# A nanobody at the surface of human RPUSD3

The starting design is a 123-residue nanobody modelled against human mitochondrial mRNA pseudouridine synthase RPUSD3. It meets the target with all three complementarity-determining regions (CDRs) and part of its framework.

Target sequence: LGVRPVPEDAGFGTEARHQRQPRGSCQRSGPLGDQPFAGLLPKNLSREELVDALRAAVVDRKGPLVTLNKPQGLPVTGKPGELTLFSVLPELSQSLGLREQELQVVRASGKESSGLVLLSSCPQTASRLQKYFTHARRAQRPTATYCAVTDGIPAASEGKIQAALKLEHIDGVNLTVPVKAPSRKDILEGVKKTLSHFRVVATGSGCALVQLQPLTVFSSQLQVHMVLQLCPVLGDHMYSARVGTVLGQRFLLPAENNKPQRQVLDEALLRRLHLTPSQAAQLPLHLHLHRLLLPGTRARDTPVELLAPLPPYFSRTLQCLGLRLQ

Starting nanobody: EVQLVESGGGLVKPGGSLRLSCAASGFTFSRYAAAWFRQAPGKEREFVSAISWTGDTYYARSVKGRFTISRDNAKNSLYLQMNSLRAEDTAVYYCAAEPMLNQFNYAHWYDYWGQGTLVTVSS

Predicted starting complex, target first:
Amino acid sequence: LGVRPVPEDAGFGTEARHQRQPRGSCQRSGPLGDQPFAGLLPKNLSREELVDALRAAVVDRKGPLVTLNKPQGLPVTGKPGELTLFSVLPELSQSLGLREQELQVVRASGKESSGLVLLSSCPQTASRLQKYFTHARRAQRPTATYCAVTDGIPAASEGKIQAALKLEHIDGVNLTVPVKAPSRKDILEGVKKTLSHFRVVATGSGCALVQLQPLTVFSSQLQVHMVLQLCPVLGDHMYSARVGTVLGQRFLLPAENNKPQRQVLDEALLRRLHLTPSQAAQLPLHLHLHRLLLPGTRARDTPVELLAPLPPYFSRTLQCLGLRLQ
Amino acid sequence: EVQLVESGGGLVKPGGSLRLSCAASGFTFSRYAAAWFRQAPGKEREFVSAISWTGDTYYARSVKGRFTISRDNAKNSLYLQMNSLRAEDTAVYYCAAEPMLNQFNYAHWYDYWGQGTLVTVSS
């Protein structure tokens, strides 16, 4: 809602003369091919380089609170020895002048998404905020708003998505699977009812810019919710194969038969994005935690709003597709 | 009914060791991540260690190298081996579980909790 619009084309021209083809905010991917989109973390990032990138990603500091705009693809947690946000928090704390104060993750976007991460150097503040978020979730008051670009346009301009979700371990990969009419065994294995709200902000080129507000927490919830709407999130290489197309009609495919594979975009969309199929296979997930509401400094104060700017690749996609926030 | 029951707490001298156990029932433990939290008097509950349903382990920095989390899915049990105990480890230790890999170090993330077992480290 307080989301900034994507910049318009910066093309020059006088209307009385020929106009230059706008030099697009929708540029071809770079010549190296392995990182076709601006703003992604480099492969083989060192620990020190990650700390530097995270320090540069700070968007706000208020008292014990530090807010980051997390890059896509950085896990918050992971296996021992993996570079993750959690693993470098001591070095980040030192880099920010917090000395012996240990930063704690209060709220974060997931591994594959980008956007807001809220950290606290004060355990009491972290606990209060975690309680606030839990209470809001249980009261069905949204505090987080994600922006997503979807391949496909939802049939309704806004609505709710409800699904029972289960985590399955298939061929060494943890996958989120929707479950119709959960059995007693499913319930015992941790099936949870999930809920999100969505609103279509803009459409163009067969795609939508969608705001998503989760009211529950489950692994990959928003990606699977959009698959259930037959409108996979752009760059979803985990779940997009669950949407099939026959004679221009989309339908859901069984999750067990449609394991993760690189998302396939139609040729018209590839042309609009100025991507080869190879580059499209490297498309980052277009799911960004853009807005987070915090309680005011005093009880009963109005909530404080935190914003994380859209990543460059996200903004490029919006410009290529003619999508604008608002 | 879901139950998590901790055991193994007690009094130990600094430098000593204890092994905590948590018995799970009423749900399919092997499909859940599990964790240990602790709460010292007058302090907030804090994360100690977690283990995913696939066996990946995570530790708070204050206990890494001294504590070892493990699970035995056949026995529906979670364990915490605590070595080189210090006075600041004195707390009630709680077992917790949740069905997915999320932010394992947040107490409010976990819906299932045990009643706790007291560990006292003093000379």

Numbering runs sequentially along each chain, without an antibody scheme. In CDR1, Thr28 pairs its backbone with that of target Leu188, and Arg31 forms salt bridges with target Glu168 and Glu189. In CDR2, Trp53 lies against target Leu167, Glu168 and His169. CDR3 spreads across the target's Val105 strand, Gln130 helix and Val217 to Ser219 loop.

All structures here are computed, and each mutation's effect is inferred from the predicted interface rather than measured. Each design is compared with the working design, the best so far.

## CDR3 near target Val217 and CDR2 near target Gly78

Design 1 carries p.Trp109Met, and the takeaway is that predicted binding holds steady. Methionine rests against target Val217 as tryptophan does, suggesting that this contact needs no aromatic ring. The starting nanobody remains the working design.

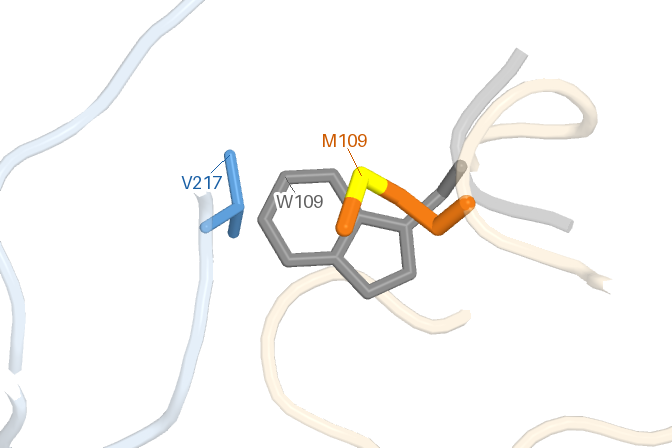
The p.Trp109Met site beside target Val217, with the old side chain gray, the new one orange and the target blue. Here and below, any dashes link polar atoms that lie close in one sampled model; some don't hold up in repeat predictions, and the text doesn't count them.

Design 2 carries p.Tyr58Ser and is predicted to bind far more loosely than the working design. The tyrosine lies against target Gly78, whereas the serine variant cannot be placed on the target with confidence. Serine may be too short to reach this loop, but there are no reliable contacts to confirm that. Tyrosine stays.

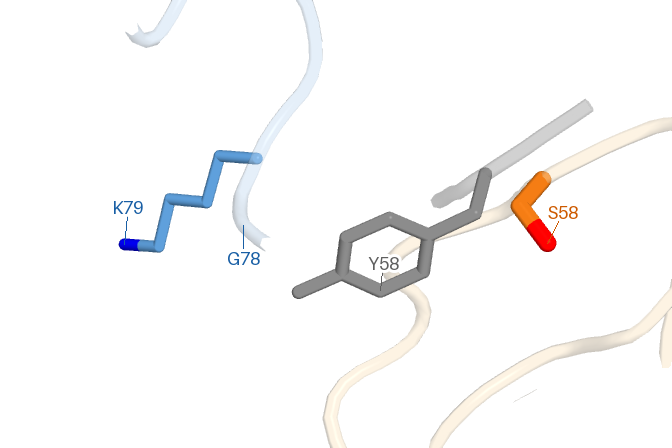
The p.Tyr58Ser site with target Gly78 and Lys79.

In design 3, the complex bearing p.Trp109Glu is predicted to be tighter. Glutamate preserves the contact with target Val217. Since methionine does so without benefit, the gain may come from placing a negative charge near target Arg137. This becomes the working design.

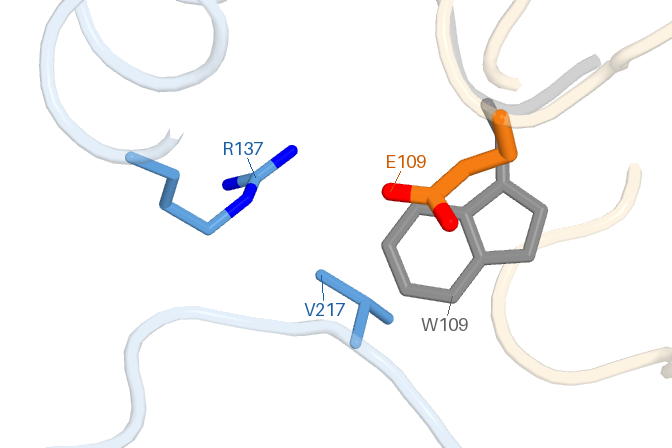
The p.Trp109Glu site with target Arg137 and Val217.

## CDR3 between target Val105 and Ser219

For design 4, p.Gln103Leu, the computed result is essentially unchanged binding. Glutamine only grazes target Val105, Arg107 and Ala108, while leucine settles against Val105. The added hydrophobic contact brings no evident advantage, so glutamine is retained.

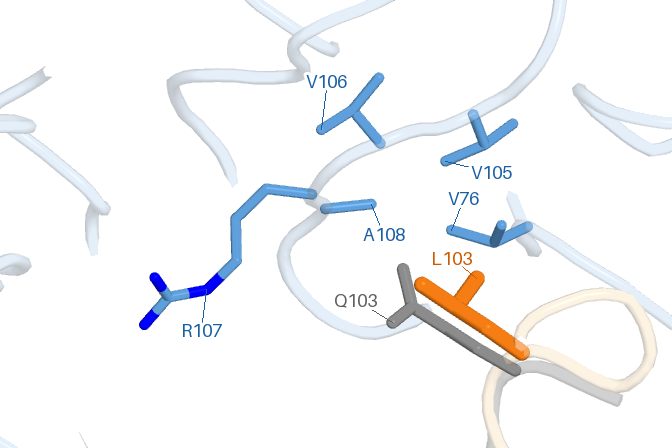
The p.Gln103Leu site with target Val76 and Val105 through Ala108.

Design 5, p.Met100Leu, is modelled as looser than the working design. Methionine touches target Leu167 and Phe218; leucine gives up Leu167 and lies along target Val217, Phe218 and Ser219. Elsewhere, binder Glu44 loses its hydrogen bond to target Ser127. A branched side chain may fit here less easily than flexible methionine, and the mutation is dropped.

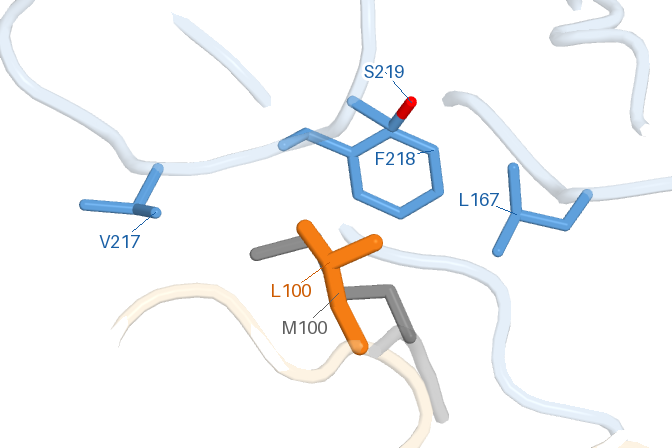
The p.Met100Leu site with target Leu167, Val217, Phe218 and Ser219.

With p.Met100Gly, design 6 is expected to form a far tighter complex. The methionine contacts give way to a backbone-to-backbone hydrogen bond with target Ser219. Glycine has no side chain and tolerates unusual backbone angles, which plausibly lets the main chains approach. Nearby, binder Gln103 gains contact with target Val76, while binder Phe104 withdraws from target Thr77 and Phe86. Gly100 joins Glu109 in the working design.

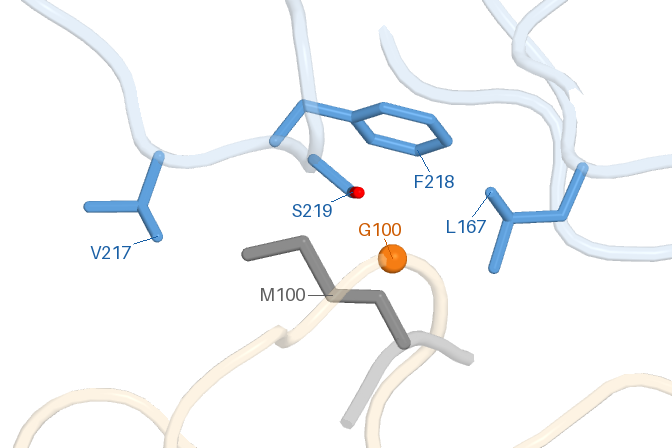
The p.Met100Gly site with target Leu167, Val217, Phe218 and Ser219.

## CDR1 beside target Leu188

Design 7 introduces p.Thr28Tyr, and predicted binding deteriorates slightly. Both residues bond to the backbone of target Leu188 and touch target Glu189. The new tyrosine also leans on Leu188, but binder Tyr32 loses its own contact there and its hydrogen bond to target Ile187. The rings may compete for the same surface. Threonine stays.

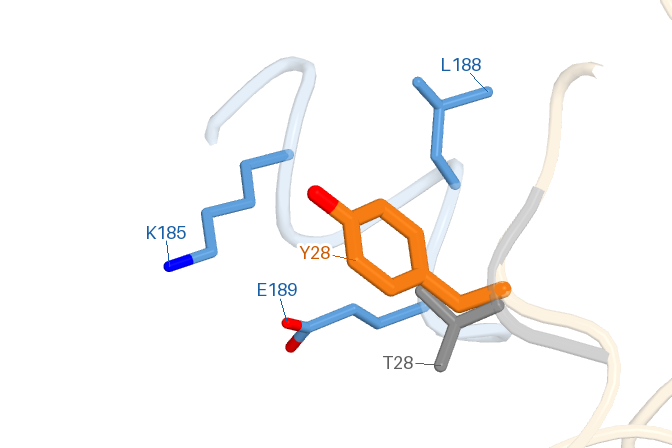
The p.Thr28Tyr site with target Lys185, Leu188 and Glu189.

## CDR3 along the target's Gln130 helix

Design 8, p.His108Asn, is probably indistinguishable from the working design in predicted binding. Histidine spans target Gln130, Lys131 and Thr134, while asparagine reaches only Gln130. New contacts elsewhere, including binder Tyr106 against target Arg107, may compensate. Histidine is retained.

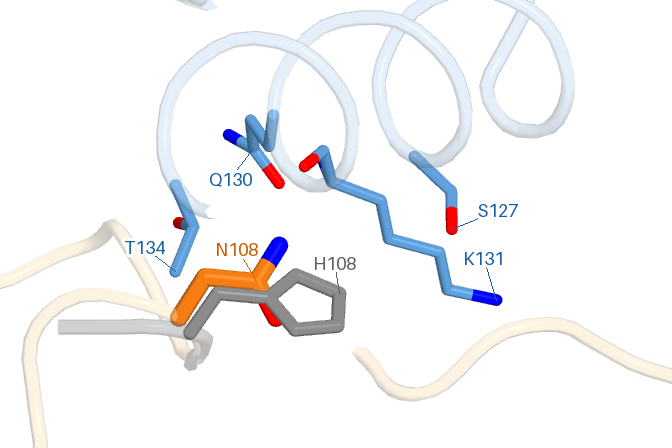
The p.His108Asn site with target Ser127, Gln130, Lys131 and Thr134.

The complex of design 9, bearing p.Tyr106Asn, is modelled as tighter. Tyrosine touches target Val105, Val106 and Gln130 and bonds to the backbone of target Val106 and Arg107. Asparagine leaves that strand, keeps the Gln130 contact and adds a hydrogen bond to target Thr134. A compact amide seems to suit this polar helix face, although new contacts elsewhere, such as binder Phe27 against target Leu188, may contribute. Asn106 enters the working design.

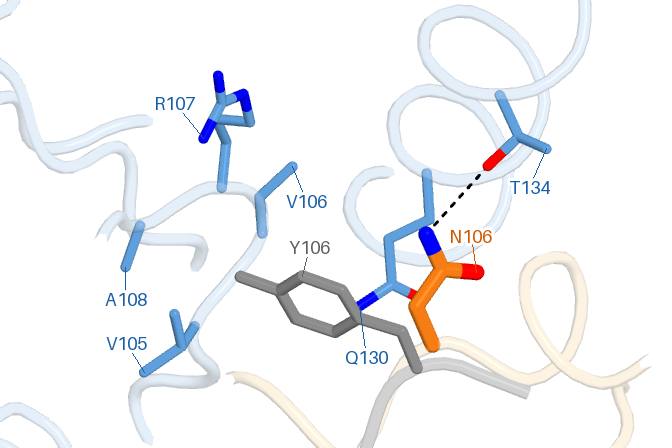
The p.Tyr106Asn site with target Val105 through Ala108, Gln130 and Thr134.

## CDR2 and CDR3 around target Thr77

For design 10, p.Tyr58Gln, the takeaway is little change in predicted binding. Tyrosine now touches target Thr77 and Gly78, and glutamine touches target Thr77 and Phe86. Together with the serine variant, made in an earlier background, this suggests that reach matters more than aromaticity. Tyrosine remains.

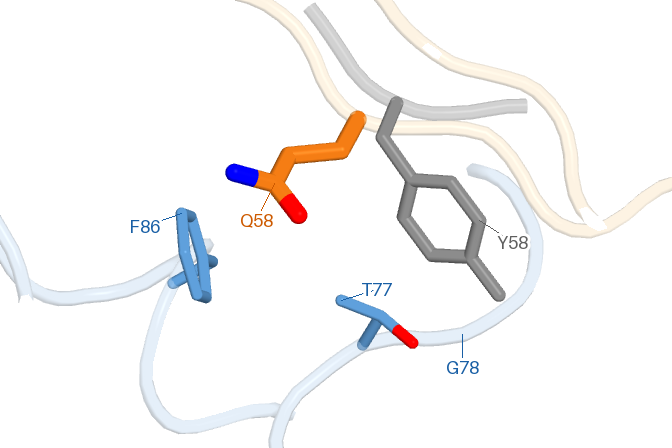
The p.Tyr58Gln site with target Thr77, Gly78 and Phe86.

Design 11 combines p.Asn102Trp/p.Phe104His and is expected to bind about as well as the working design. Tryptophan trades asparagine's hydrogen bond to target Ser219 for one to the backbone of target Ala108, and covers target Ser109, Gly110 and Val217 through Ser219. Either residue at binder position 104 merely brushes target Thr77. Despite its broader contact, the pair is not carried forward.

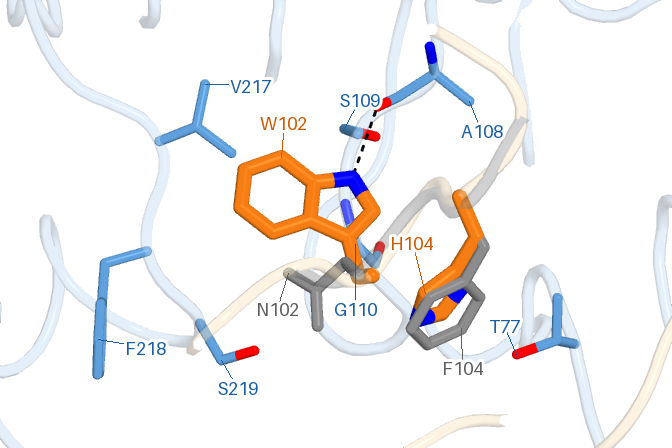
The p.Asn102Trp/p.Phe104His sites with target Thr77, Ala108 through Gly110 and Val217 through Ser219.

## CDR1 and CDR3 from target Gly190 to Val105

In design 12, the complex bearing p.Arg31Asn/p.Tyr32Asn/p.Gly100Tyr is predicted to be far looser. The asparagines scarcely reach the target. Arginine's salt bridge to target Glu168 disappears, as do the hydrogen bonds from binder Tyr32 to the backbone of target Ile187 and Leu188. Binder Tyr100 touches target Lys166, Leu167, Gly190 and Phe218 but lacks glycine's bond to target Ser219. Any of these losses could matter, and no single mutation can be blamed. None is kept.

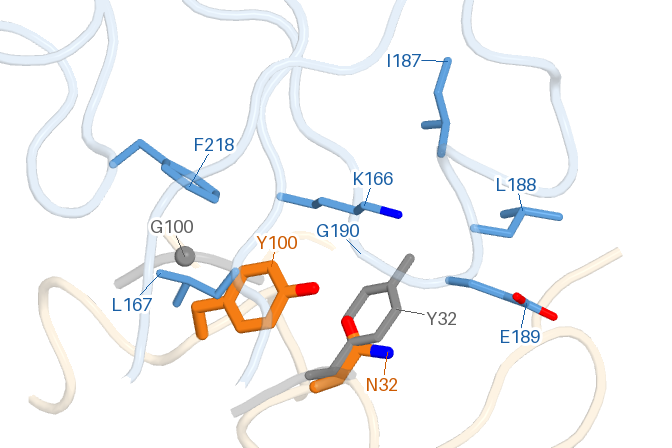
The p.Tyr32Asn/p.Gly100Tyr sites with target Lys166, Leu167, Ile187 through Gly190 and Phe218.

Design 13 carries p.Glu98Trp/p.Pro99Trp/p.Gln103Trp, and computed binding deteriorates sharply. Binder position 98 exchanges a salt bridge with target Lys192 for contact with target Val217. Position 99 shifts from target Gly190 to target Lys192, Val217 and Phe218. Binder Gln103, which now bonds to the backbone of target Val105, Val106 and Ala108, gives way to a ring that touches this region without those bonds. Bulk appears to be a poor substitute for polar pairing, though the individual effects cannot be separated. The working design stands.

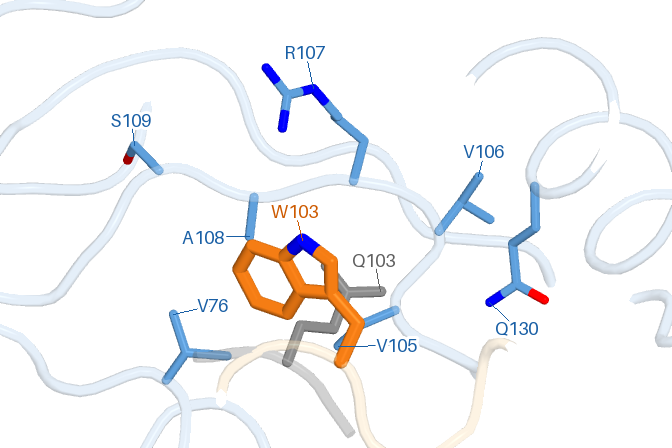
The p.Gln103Trp site with target Val76, Val105 through Ser109 and Gln130.

Design 14, p.Asn102Asp/p.Gln103Glu/p.Asn105Tyr, is predicted to be about level with the working design. Aspartate preserves the hydrogen bond to target Ser219, and glutamate bonds to target Thr77 instead of the Val105 strand. Tyrosine replaces a hydrogen bond to the backbone of target Val105 with packing against target Thr77, Phe86 and Val105. Gains and losses may cancel, and the mutations are not adopted.

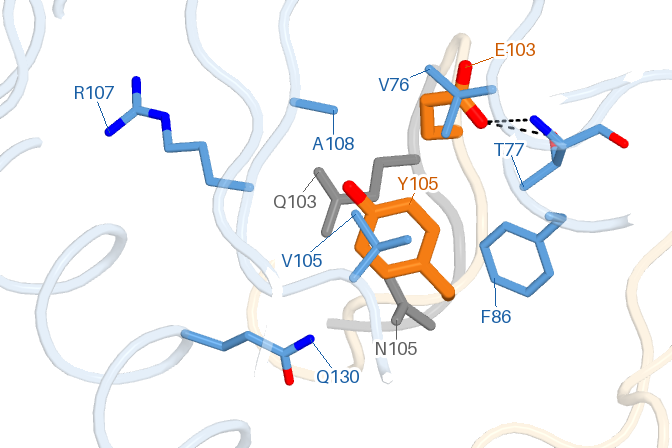
The p.Gln103Glu/p.Asn105Tyr sites with target residues including Val76, Thr77, Phe86 and Val105.

## The interface as a whole

The best of the series is design 9, which differs from the start by p.Met100Gly/p.Tyr106Asn/p.Trp109Glu. Its predicted binding is far better than that of the starting nanobody, and its interface is modelled with confidence.

Final nanobody: EVQLVESGGGLVKPGGSLRLSCAASGFTFSRYAAAWFRQAPGKEREFVSAISWTGDTYYARSVKGRFTISRDNAKNSLYLQMNSLRAEDTAVYYCAAEPGLNQFNNAHEYDYWGQGTLVTVSS

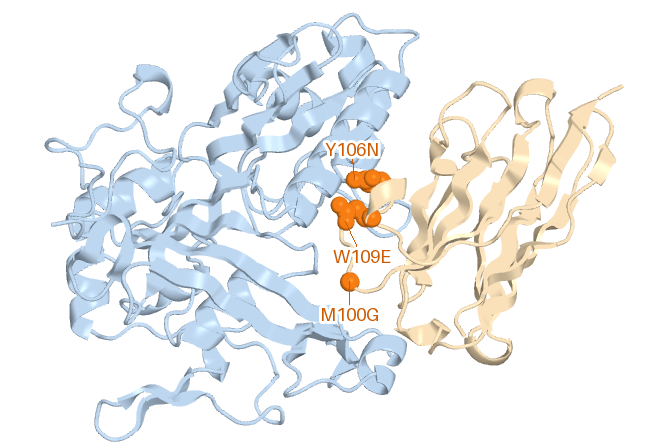
The final complex, with the target pale blue, the binder pale orange and the side chains that differ from the start as orange spheres.

The predictions favor close backbone approach and well-placed polar groups in CDR3. Glycine at binder position 100, the largest single gain, pairs with the backbone of target Ser219. Along the target helix, they favor a small amide at binder position 106, bonding to target Thr134, and an acid at 109, which in the final model bonds to Thr134 and forms a salt bridge with target Arg137.

The favored interface also keeps binder Arg31 paired with target Glu168, binder Glu98 with target Lys192, and binder Tyr32 and Gln103 with target backbone, although the evidence for these pairings comes from combined mutations. Binder position 58 appears to need the reach of tyrosine or glutamine. The predictions argue against serine at 58, leucine or methionine at 100, and wholesale replacement of CDR3 residues with tryptophan, and mildly against tyrosine at 28. On this surface, added hydrophobic contact alone brings no predicted gain.